Nanobody Recognition of Ribosomal Protein uS17

The target was uS17, a protein of the small ribosomal subunit of Treponema pallidum. Its site lay almost entirely on beta strands, where hydrophobic side chains were interspersed with polar and charged ones.

Target sequence: MKRPERRTLVGLVTSDKMHKTVTVRITTKKLHALYKKYVSRSKKYQAHDEENTARAGDVVRIAESRPLSRRKRWRLVEIVERAK

Starting nanobody: QVQLVESGGGLVQPGGSLRLSCVASGFDDDGVSFAAMGWFRQAPGKEREGLSRIFEVDSGYTSYSDSVKGRFTISRDNAKNTVYLQMNSLKPEDTAVYYCARWYWREGSPEKEFYWGQGTQVTVSS

Structure prediction before any mutation:
């Protein structure tokens, strides 16, 4: 059975202090149409990390999921690069 | 057209230093989330190995392979879209073609986009 498509984002873990939850900062570049310069926009997300595997400084992929709490609508899918 | 252009390679005596540069140009960064640049090298008969990387975020997180840690330093000039590799205490074993690379993800895409430079030769010999 085909799984519903979900959005994924890649970003930096900024906090791992909560049980089974990481805070991830997503910074996206956007071309300003008028000035033809890139500007960056950042947004923080809480993502579920069932096994507490990600640490601050890691680069992770998160995917949209149904809400797990008021703020937790994302799930950790993969650690793409470790901070070391 | 995307380009990564390395420069600064050459011949140097053991114990010497070189500074490599890599200029990135022609990238369409609209929608890019998270990007990094790094240095790799390939000696004759060996697989290409990663040496160092730097994240394009403000903090500029860096990492190094054990083979170069303490001797090589990566840095980035955000204004010039340029990364550098300062190579100190060079050894004959450092002889290789050195490649710059840039990789990133776009918002909404699962695919990593990865680009190589053409390479610059570094030879460490008496």
């Amino acid at each position: 059975m085909k799984r519903p498509e979900r959005r994924t984002l890649v970003g930096l873990v900024t906090s791992d202090k909560m049980h089974k939850t990481v805070t991830v900062r997503i910074t996206t570049k956007k071309l300003h149409a008028l000035y033809k310069k890139y500007v960056s926009r950042s947004k923080k997300y809480q993502a579920h990390d069932e096994e507490n595997t990600a640490r601050a400084g890691d680069v992770v992929r998160i995917a949209e999921s149904r809400p797990l709490s008021r703020r937790k609508r994302w799930r950790l899918v993969e650690i793409v690069e470790r901070a070391k | 057209q995307v380009q990564l252009v390395e420069s600064g390679g050459g011949l140097v005596q053991p114990g010497g230093s070189l500074r490599l540069s890599c200029v990135a140009s022609g990238f369409d960064d609209d929608g890019v989330s998270f990007a990094a640049m790094g240095w790799f090298r390939q000696a004759p008969g060996k697989e290409r190995e990663g040496l160092s990387r730097i994240f394009e975020v403000d903090s500029g997180y860096t990492s190094y392979s054990d083979s170069v840690k303490g001797r090589f330093t990566i840095s980035r000039d955000n204004a010039k879209n340029t990364v550098y590799l300062q190579m100190n205490s060079l050894k004959p074993e450092d002889t290789a073609v050195y490649y710059c690379a840039r990789w990133y993800w776009r918002e909404g895409s699962p695919e990593k986009e990865f680009y190589w430079g053409q390479g610059t030769q570094v030879t460490v010999s008496s």

Residues were numbered sequentially along each chain, without an antibody numbering scheme. Of the nanobody's binding loops, CDR1 began against target Lys29, Leu31 and Tyr38, CDR2 against Leu12, Gly57 and Val59, and CDR3 against Leu9, Val10, Val80 and Glu81. All structures and effects described here were computed predictions, untested by experiment. Each design was made from the running best, initially the starting nanobody, and compared with it.

The first design combined Trp103Val and Glu107Leu in CDR3. Trp103 had hydrogen-bonded to target Glu81, and Glu107 had rested against target Leu9 and Thr28. The predicted verdict was strongly destabilizing for binding, and both changes were dropped. The complex could not be modelled reliably, so no new contacts were available to explain the loss.

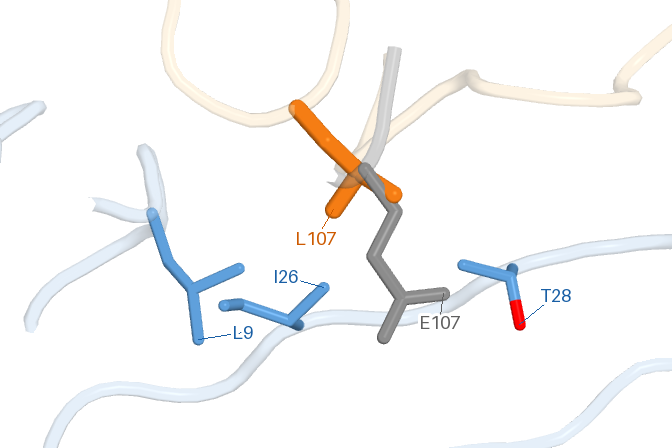
Glu107Leu is shown with the old side chain in gray, the new one in orange, and target Leu9, Ile26 and Thr28 in blue. The close-ups each come from a single predicted structure, whose polar contacts are dashed; a bond that most other predictions lack is treated as absent in the text.

Glu107Tyr alone replaced the same glutamate beside target Leu9 and Thr28. In short, better binding was predicted, and this design became the running best. The tyrosine lay against target Leu9 and Ile26 and hydrogen-bonded to Arg7. An aromatic ring with a polar tip probably suited this hydrophobic patch and its charged border.

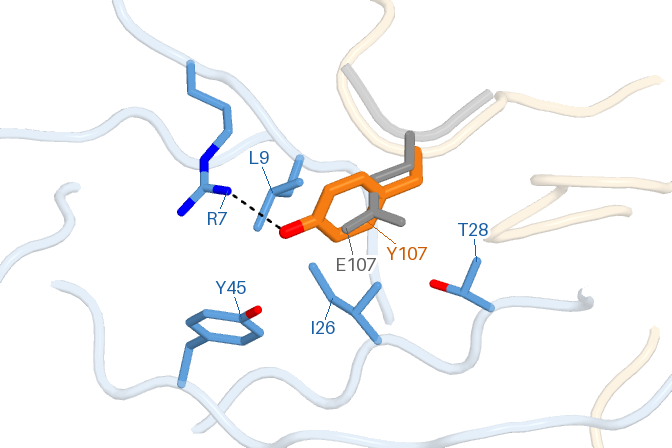
Glu107Tyr is shown with target Arg7, Leu9, Ile26, Thr28 and Tyr45.

Phe34Leu in CDR1 came with Phe55Ile in CDR2. Both rings had touched target Val59, and Phe55 also met Leu12 and Glu81. Modelling suggested better binding, and both changes were carried forward. Leu34 retained the Val59 contact and Ile55 only that with Leu12, while framework Ser63 reached target Ala83. Smaller hydrophobic side chains may have fitted the strands more easily, though their separate contributions were unresolved.

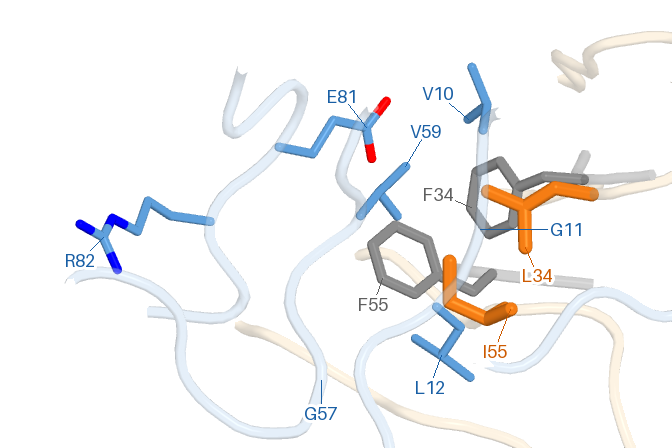
Phe55Ile and Phe34Leu are shown with target residues including Leu12, Val59 and Glu81.

Val57Ser and Gly60Ser altered CDR2, where Val57 had grazed target Leu12 and Arg25 and Gly60 had no lasting partner. The pair seemed to help predicted binding and joined the running best. Ser57 settled against target Thr27, Ser60 remained unengaged, and binder Leu34 gained target Gly11 and Leu12. Either change could have helped the loops seat more closely.

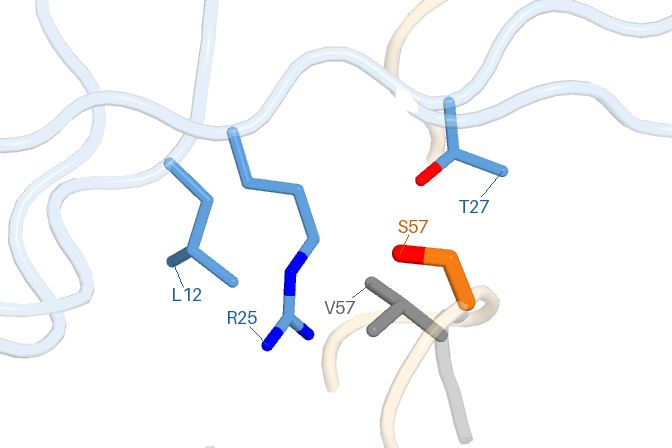
Val57Ser is shown with target Leu12, Arg25 and Thr27.

Asp29Trp in CDR1 was paired with Gly108His in CDR3. Asp29 had lain against target Lys29 and Tyr38, with a salt bridge to the former and a backbone hydrogen bond to the latter; Gly108 had skimmed target Thr8 and Leu9. The computed effect on binding was strongly destabilizing, and neither was kept. His108 bonded to the Thr8 backbone, but Trp29 preserved only the packing, and binder Asp30 and Gly31 lost their hydrogen bonds to the target. Disruption of this polar network was a plausible cause.

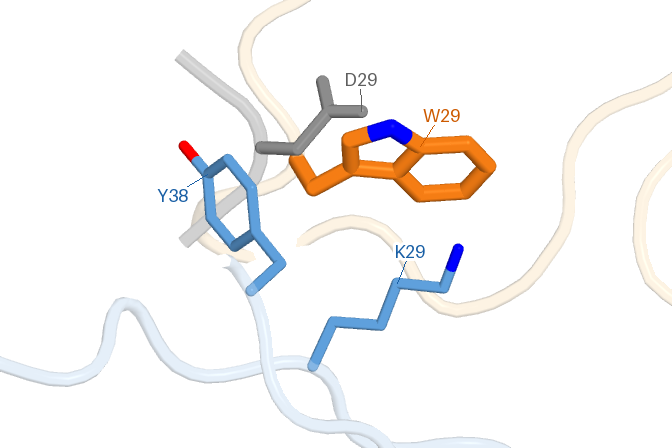
Asp29Trp is shown with target Lys29 and Tyr38.

Tyr107Phe and Gly108Leu replaced the tyrosine that met target Arg7 and Leu9 and the glycine close to Thr8 and Leu9. In brief, binding was expected to be about the same, and the running best stood. Phe107 touched target Leu9 and Ile26 without the hydrogen bond, while Leu108 covered Arg7 and Leu9. Either the hydroxyl mattered little or the added packing offset its removal.

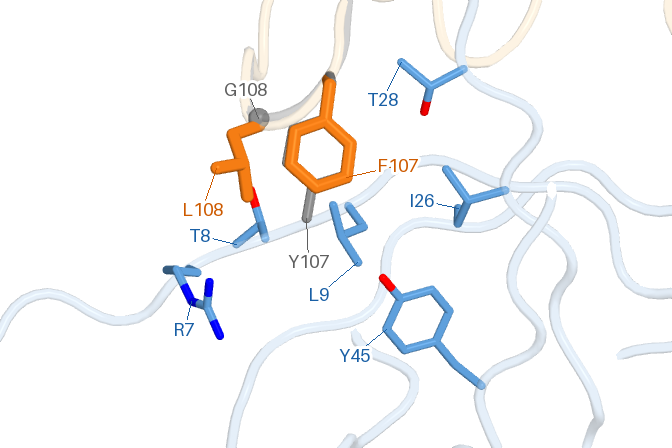
Tyr107Phe and Gly108Leu are shown with target residues including Arg7, Thr8, Leu9 and Ile26.

Ser33His in CDR1 accompanied Tyr61Asn in CDR2. Ser33 had touched target Thr28, and Tyr61 had spanned target Leu12, Thr14 and Gly57. The calculation suggested far poorer binding, and the design was set aside. His33 contacted target Leu9, Val10, Ile26 and Thr28 and bonded to the Val10 backbone, while Asn61 only bonded to the Gly57 backbone. Loss of the broad tyrosine surface may have been costly, as may burial of a polar histidine.

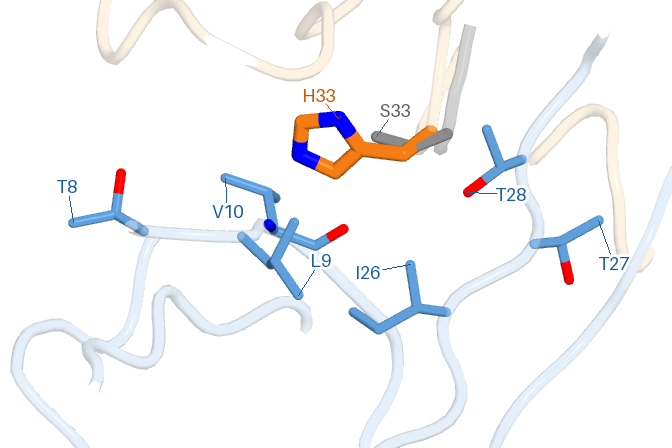
Ser33His is shown with target residues including Leu9, Val10, Ile26 and Thr28.

Tyr61Phe removed only the hydroxyl from the ring lying over target Leu12, Thr14 and Gly57. It seemed neutral for modelled binding and was not adopted. Phe61 kept those neighbors and added target Ala56, implying that the hydroxyl was dispensable here.

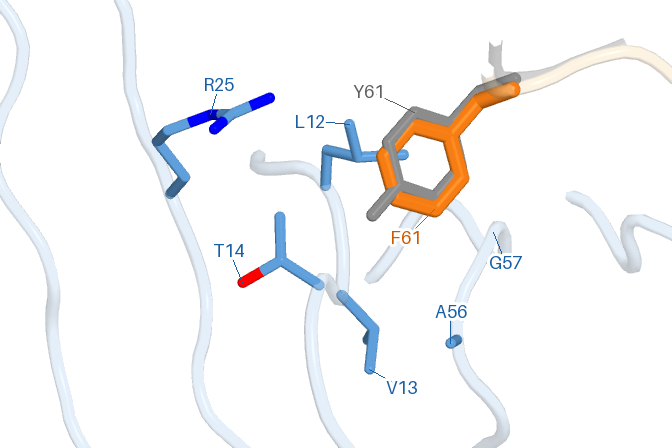
Tyr61Phe is shown with target residues including Leu12, Thr14, Ala56 and Gly57.

Leu34Phe and Ser57Asp replaced a leucine touching target Gly11, Leu12 and Val59 and a serine touching Thr27. The pair was predicted to destabilize binding and was discarded. Asp57 hydrogen-bonded to Thr27 and Phe34 met target Val10 and Val59, but neither Phe34 nor binder Ile55 held Leu12. The larger ring may have disturbed that packing, although the new charge could also have contributed.

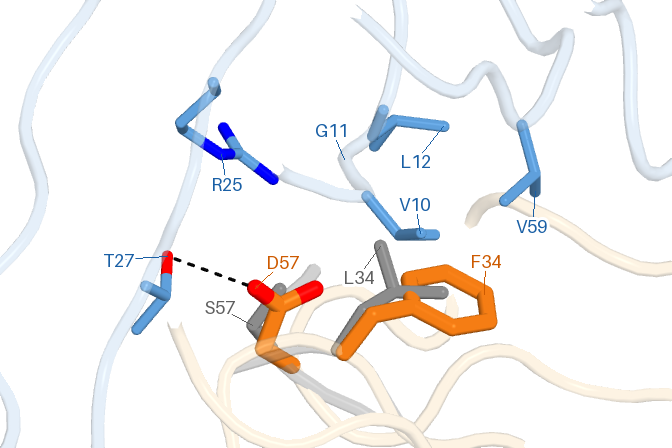
Leu34Phe and Ser57Asp are shown with target residues including Val10, Leu12, Thr27 and Val59.

Val32Glu in CDR1 was combined with Trp103Asn. Val32 had shared a main-chain hydrogen bond with target Lys29, and Trp103 had both bonded to and leaned on target Glu81. The forecast, in short, was much worse binding, so neither was retained. Glu32 lay against target Ile26 and Thr28 without the main-chain bond, and Asn103 scarcely reached Glu81. A displaced CDR1 and insufficient reach at position 103 were both plausible causes.

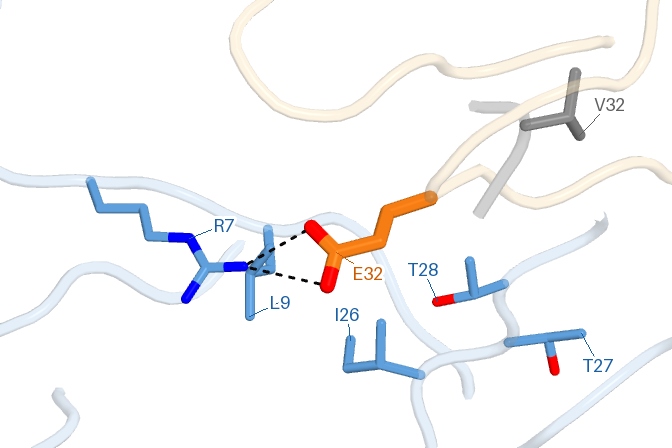
Val32Glu is shown near target Ile26, Thr27 and Thr28, with the old binder laid onto the new pose.

Ser33Asn and Gly108Ser altered the serine against target Thr28 and the glycine that brushed Thr8 and Leu9. Modelling pointed to poorer binding, and the running best was unchanged. Asn33 made only glancing contacts around Thr28, and Ser108 found no consistent partner. The added polar groups apparently offered little in return for the weakened packing.

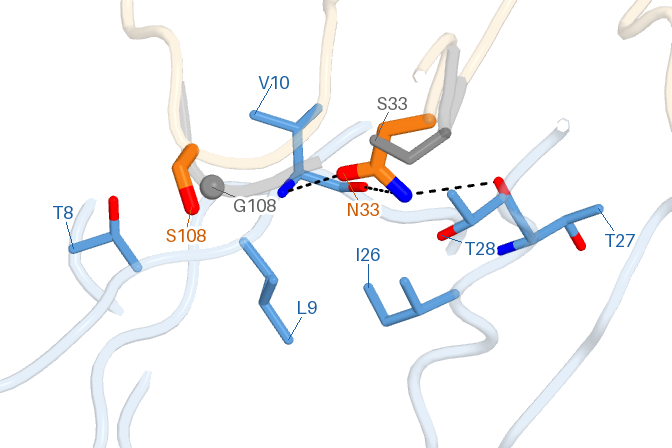
Ser33Asn and Gly108Ser are shown with target residues including Thr8, Leu9, Val10 and Thr28.

Ser33Leu came with Asp58Tyr in CDR2, replacing the serine beside target Thr28 and an aspartate salt-bridged to target Arg25. Together they seemed to hurt predicted binding and were dropped. Leu33 spread over target Leu9, Val10, Ile26 and Thr28, while Tyr58 met Leu12 and Arg25 and hydrogen-bonded to Thr27. The extra contacts may not have repaid the lost charge pair.

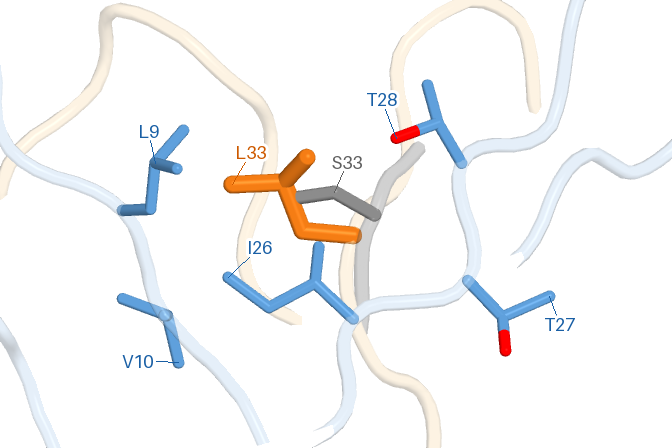
Ser33Leu is shown with target Leu9, Val10, Ile26, Thr27 and Thr28.

Asp29Phe alone replaced the aspartate that engaged target Lys29 and Tyr38. The computed verdict was strongly destabilizing for binding, and the aspartate stayed. Like tryptophan, phenylalanine touched both residues but lost the salt bridge and backbone bond, and binder Asp30 and Gly31 again lost their hydrogen bonds. This isolated change suggested that the small acidic residue secured the neighboring stretch of CDR1.

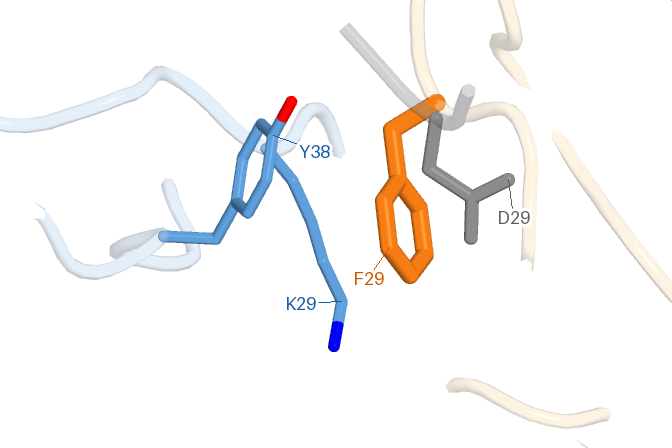
Asp29Phe is shown with target Lys29 and Tyr38.

Ile55Leu was paired with Tyr104Thr in CDR3. Ile55 had rested on target Leu12, whereas Tyr104 had no persistent target contact. Put briefly, much worse binding was expected, and neither was kept. Leu55 still met Leu12 and Thr104 remained unengaged, but binder Ser33, Ser57 and Ser63 lost their packing. Contacts at the changed positions did not explain the drop; Tyr104 may have supported the loop's shape.

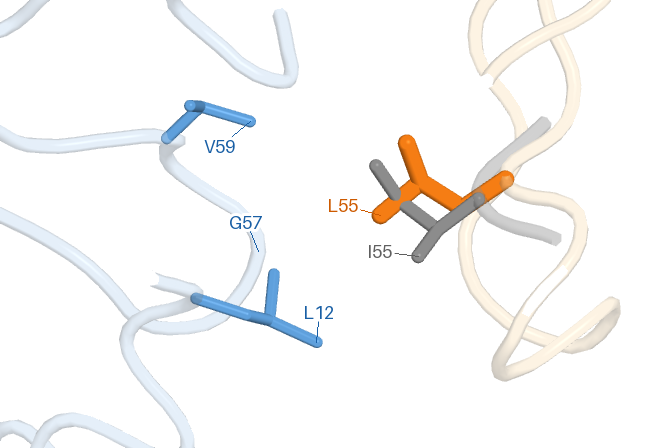
Ile55Leu is shown with target Leu12, Gly57 and Val59.

Val32Tyr and Trp105His replaced the valine bonded through its backbone to target Lys29 and the CDR3 tryptophan covering target Val10, Val59 and Val80. The calculation indicated far poorer binding, and the design was discarded. Tyr32 touched Lys29 without that bond, His105 reached only Val10, and binder Pro110 lost its bond to target Arg61. Uncovering the valine cluster probably hurt, though the CDR1 change could have shared responsibility.

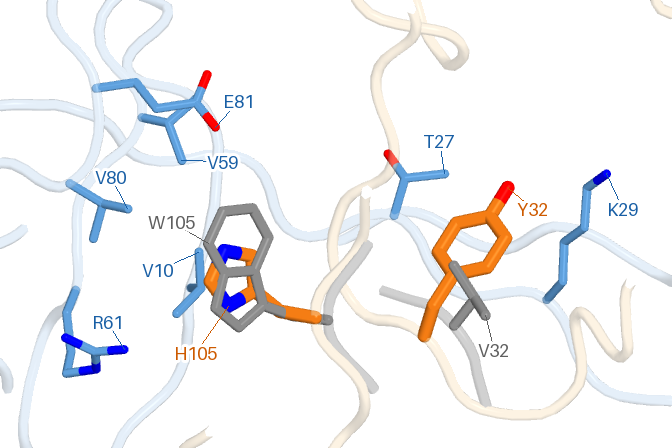
Trp105His and Val32Tyr are shown with target residues including Val10, Lys29, Val59 and Val80.

Ile55Leu was next combined with Ser59Pro in CDR2, where the isoleucine had touched target Leu12 and the serine had no regular partner. The pair appeared to weaken modelled binding and was set aside. Leu55 kept Leu12 and Pro59 stayed unengaged, while binder Ser33 and Ser63 again lost packing. Altered branching or a stiffened loop might have been responsible, but the contacts gave no clear answer.

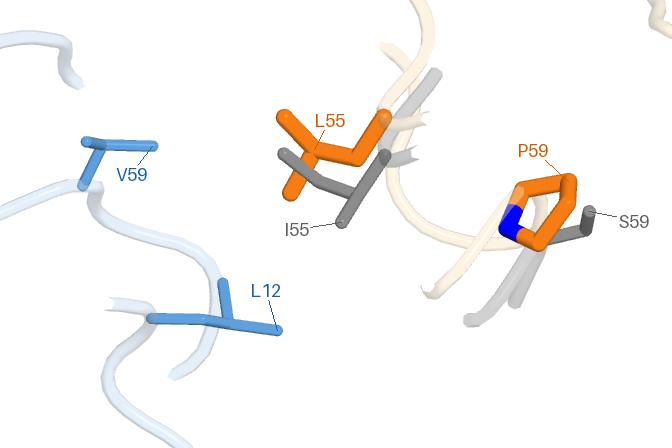
Ile55Leu and Ser59Pro are shown with target Leu12 and Val59.

Asp30Glu in CDR1 accompanied Trp103His. Asp30 had touched target Leu31 and bonded to its backbone, and Trp103 had engaged target Glu81. The predicted verdict was neutral for binding, leaving the running best in place. Glu30 retained the backbone bond and added a salt bridge to target Lys30, while His103 preserved both packing and hydrogen bonding with Glu81. Histidine's ring nitrogen could plausibly donate a bond much as tryptophan's did.

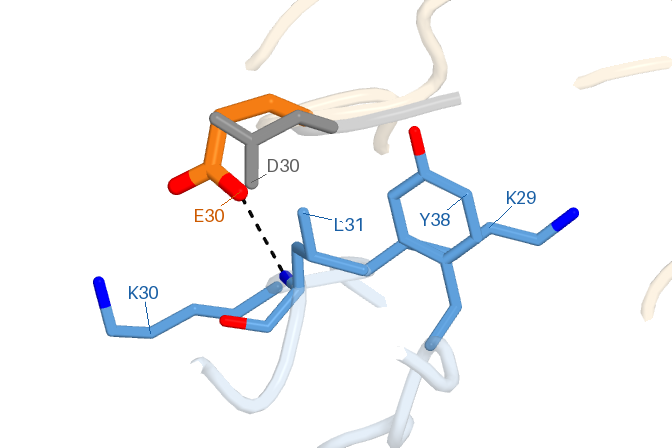
Asp30Glu is shown with target Lys29, Lys30, Leu31 and Tyr38.

Ser33Ile alone replaced the serine against target Thr28. In short, little change in binding was predicted, and serine was retained. Ile33 contacted target Leu9, Val10, Ile26 and Thr28, so there was apparently room for it, but the contacts did not explain why broader packing brought no gain.

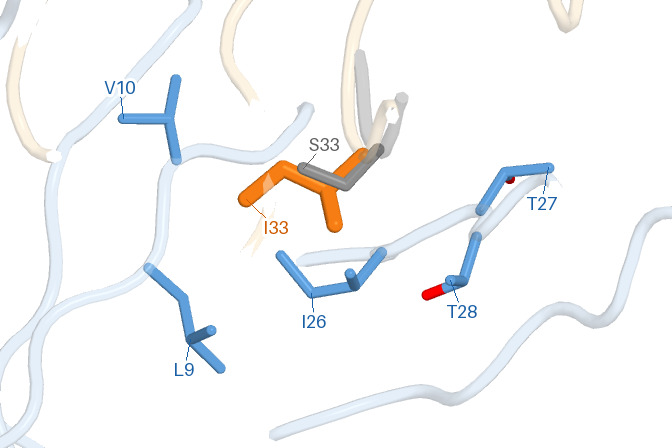
Ser33Ile is shown with target Leu9, Val10, Ile26, Thr27 and Thr28.

Arg102Ser replaced a CDR3 arginine whose positive charge lay near that of target Lys29. Modelling suggested poorer binding, and the arginine stayed. Ser102 had no stable target contact, while binder Asp29 lost its bond to target Tyr38, and binder Asp30 and Leu34 lost packing with target Leu31 and Leu12, respectively. The arginine may have supported CDR1 enough to outweigh any repulsion.

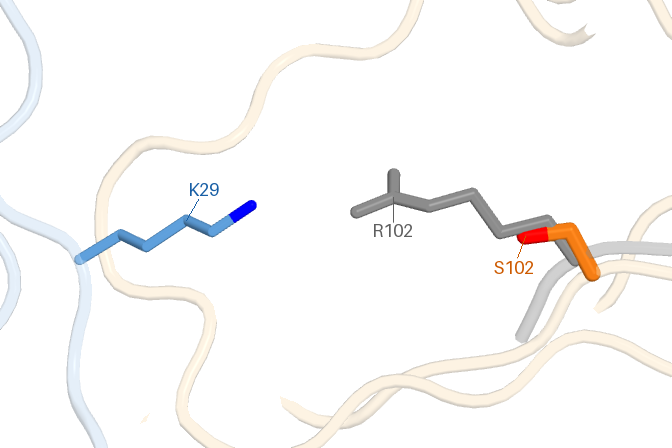
Arg102Ser is shown with target Lys29.

The overall best was the fourth design, carrying Phe34Leu, Phe55Ile, Val57Ser, Gly60Ser and Glu107Tyr. It was predicted to bind far better than the starting nanobody, through a confidently modelled interface.

Final sequence: QVQLVESGGGLVQPGGSLRLSCVASGFDDDGVSLAAMGWFRQAPGKEREGLSRIIESDSSYTSYSDSVKGRFTISRDNAKNTVYLQMNSLKPEDTAVYYCARWYWRYGSPEKEFYWGQGTQVTVSS

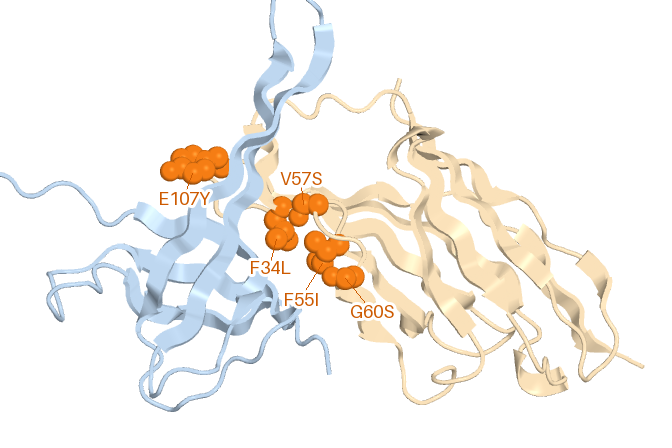
The whole final complex is shown with the target in pale blue, the binder in pale orange, and side chains that differ from the start as orange spheres.

The predictions favored a binder that combined a polar grip around target Lys29 with fitted hydrophobic cover over the strands. The clearest preference was for binder Asp29, whose salt bridge accompanied hydrogen bonds from positions 30 to 32 to the target backbone. The favored cover came from aliphatic Leu34 and Ile55 near target Leu12, Trp105 over the valine cluster, and aromatic rings at positions 61 and 107, with Tyr107 the only improvement isolated on its own. Around these, the predictions favored a ring able to donate a hydrogen bond from position 103 to target Glu81, Asp58 opposite target Arg25, and serines at 57 and 60, although these preferences rested on paired changes.

The predictions argued against aromatic residues at binder position 29 and against replacing Arg102 with serine merely to separate like charges. Less conclusively, they disfavored larger residues at 32, leucine at 55, and trading the rings at 61, 103 or 104 for small side chains. Extra bulk at position 33 was at best tolerated, and added contacts alone were a poor guide to better predicted binding.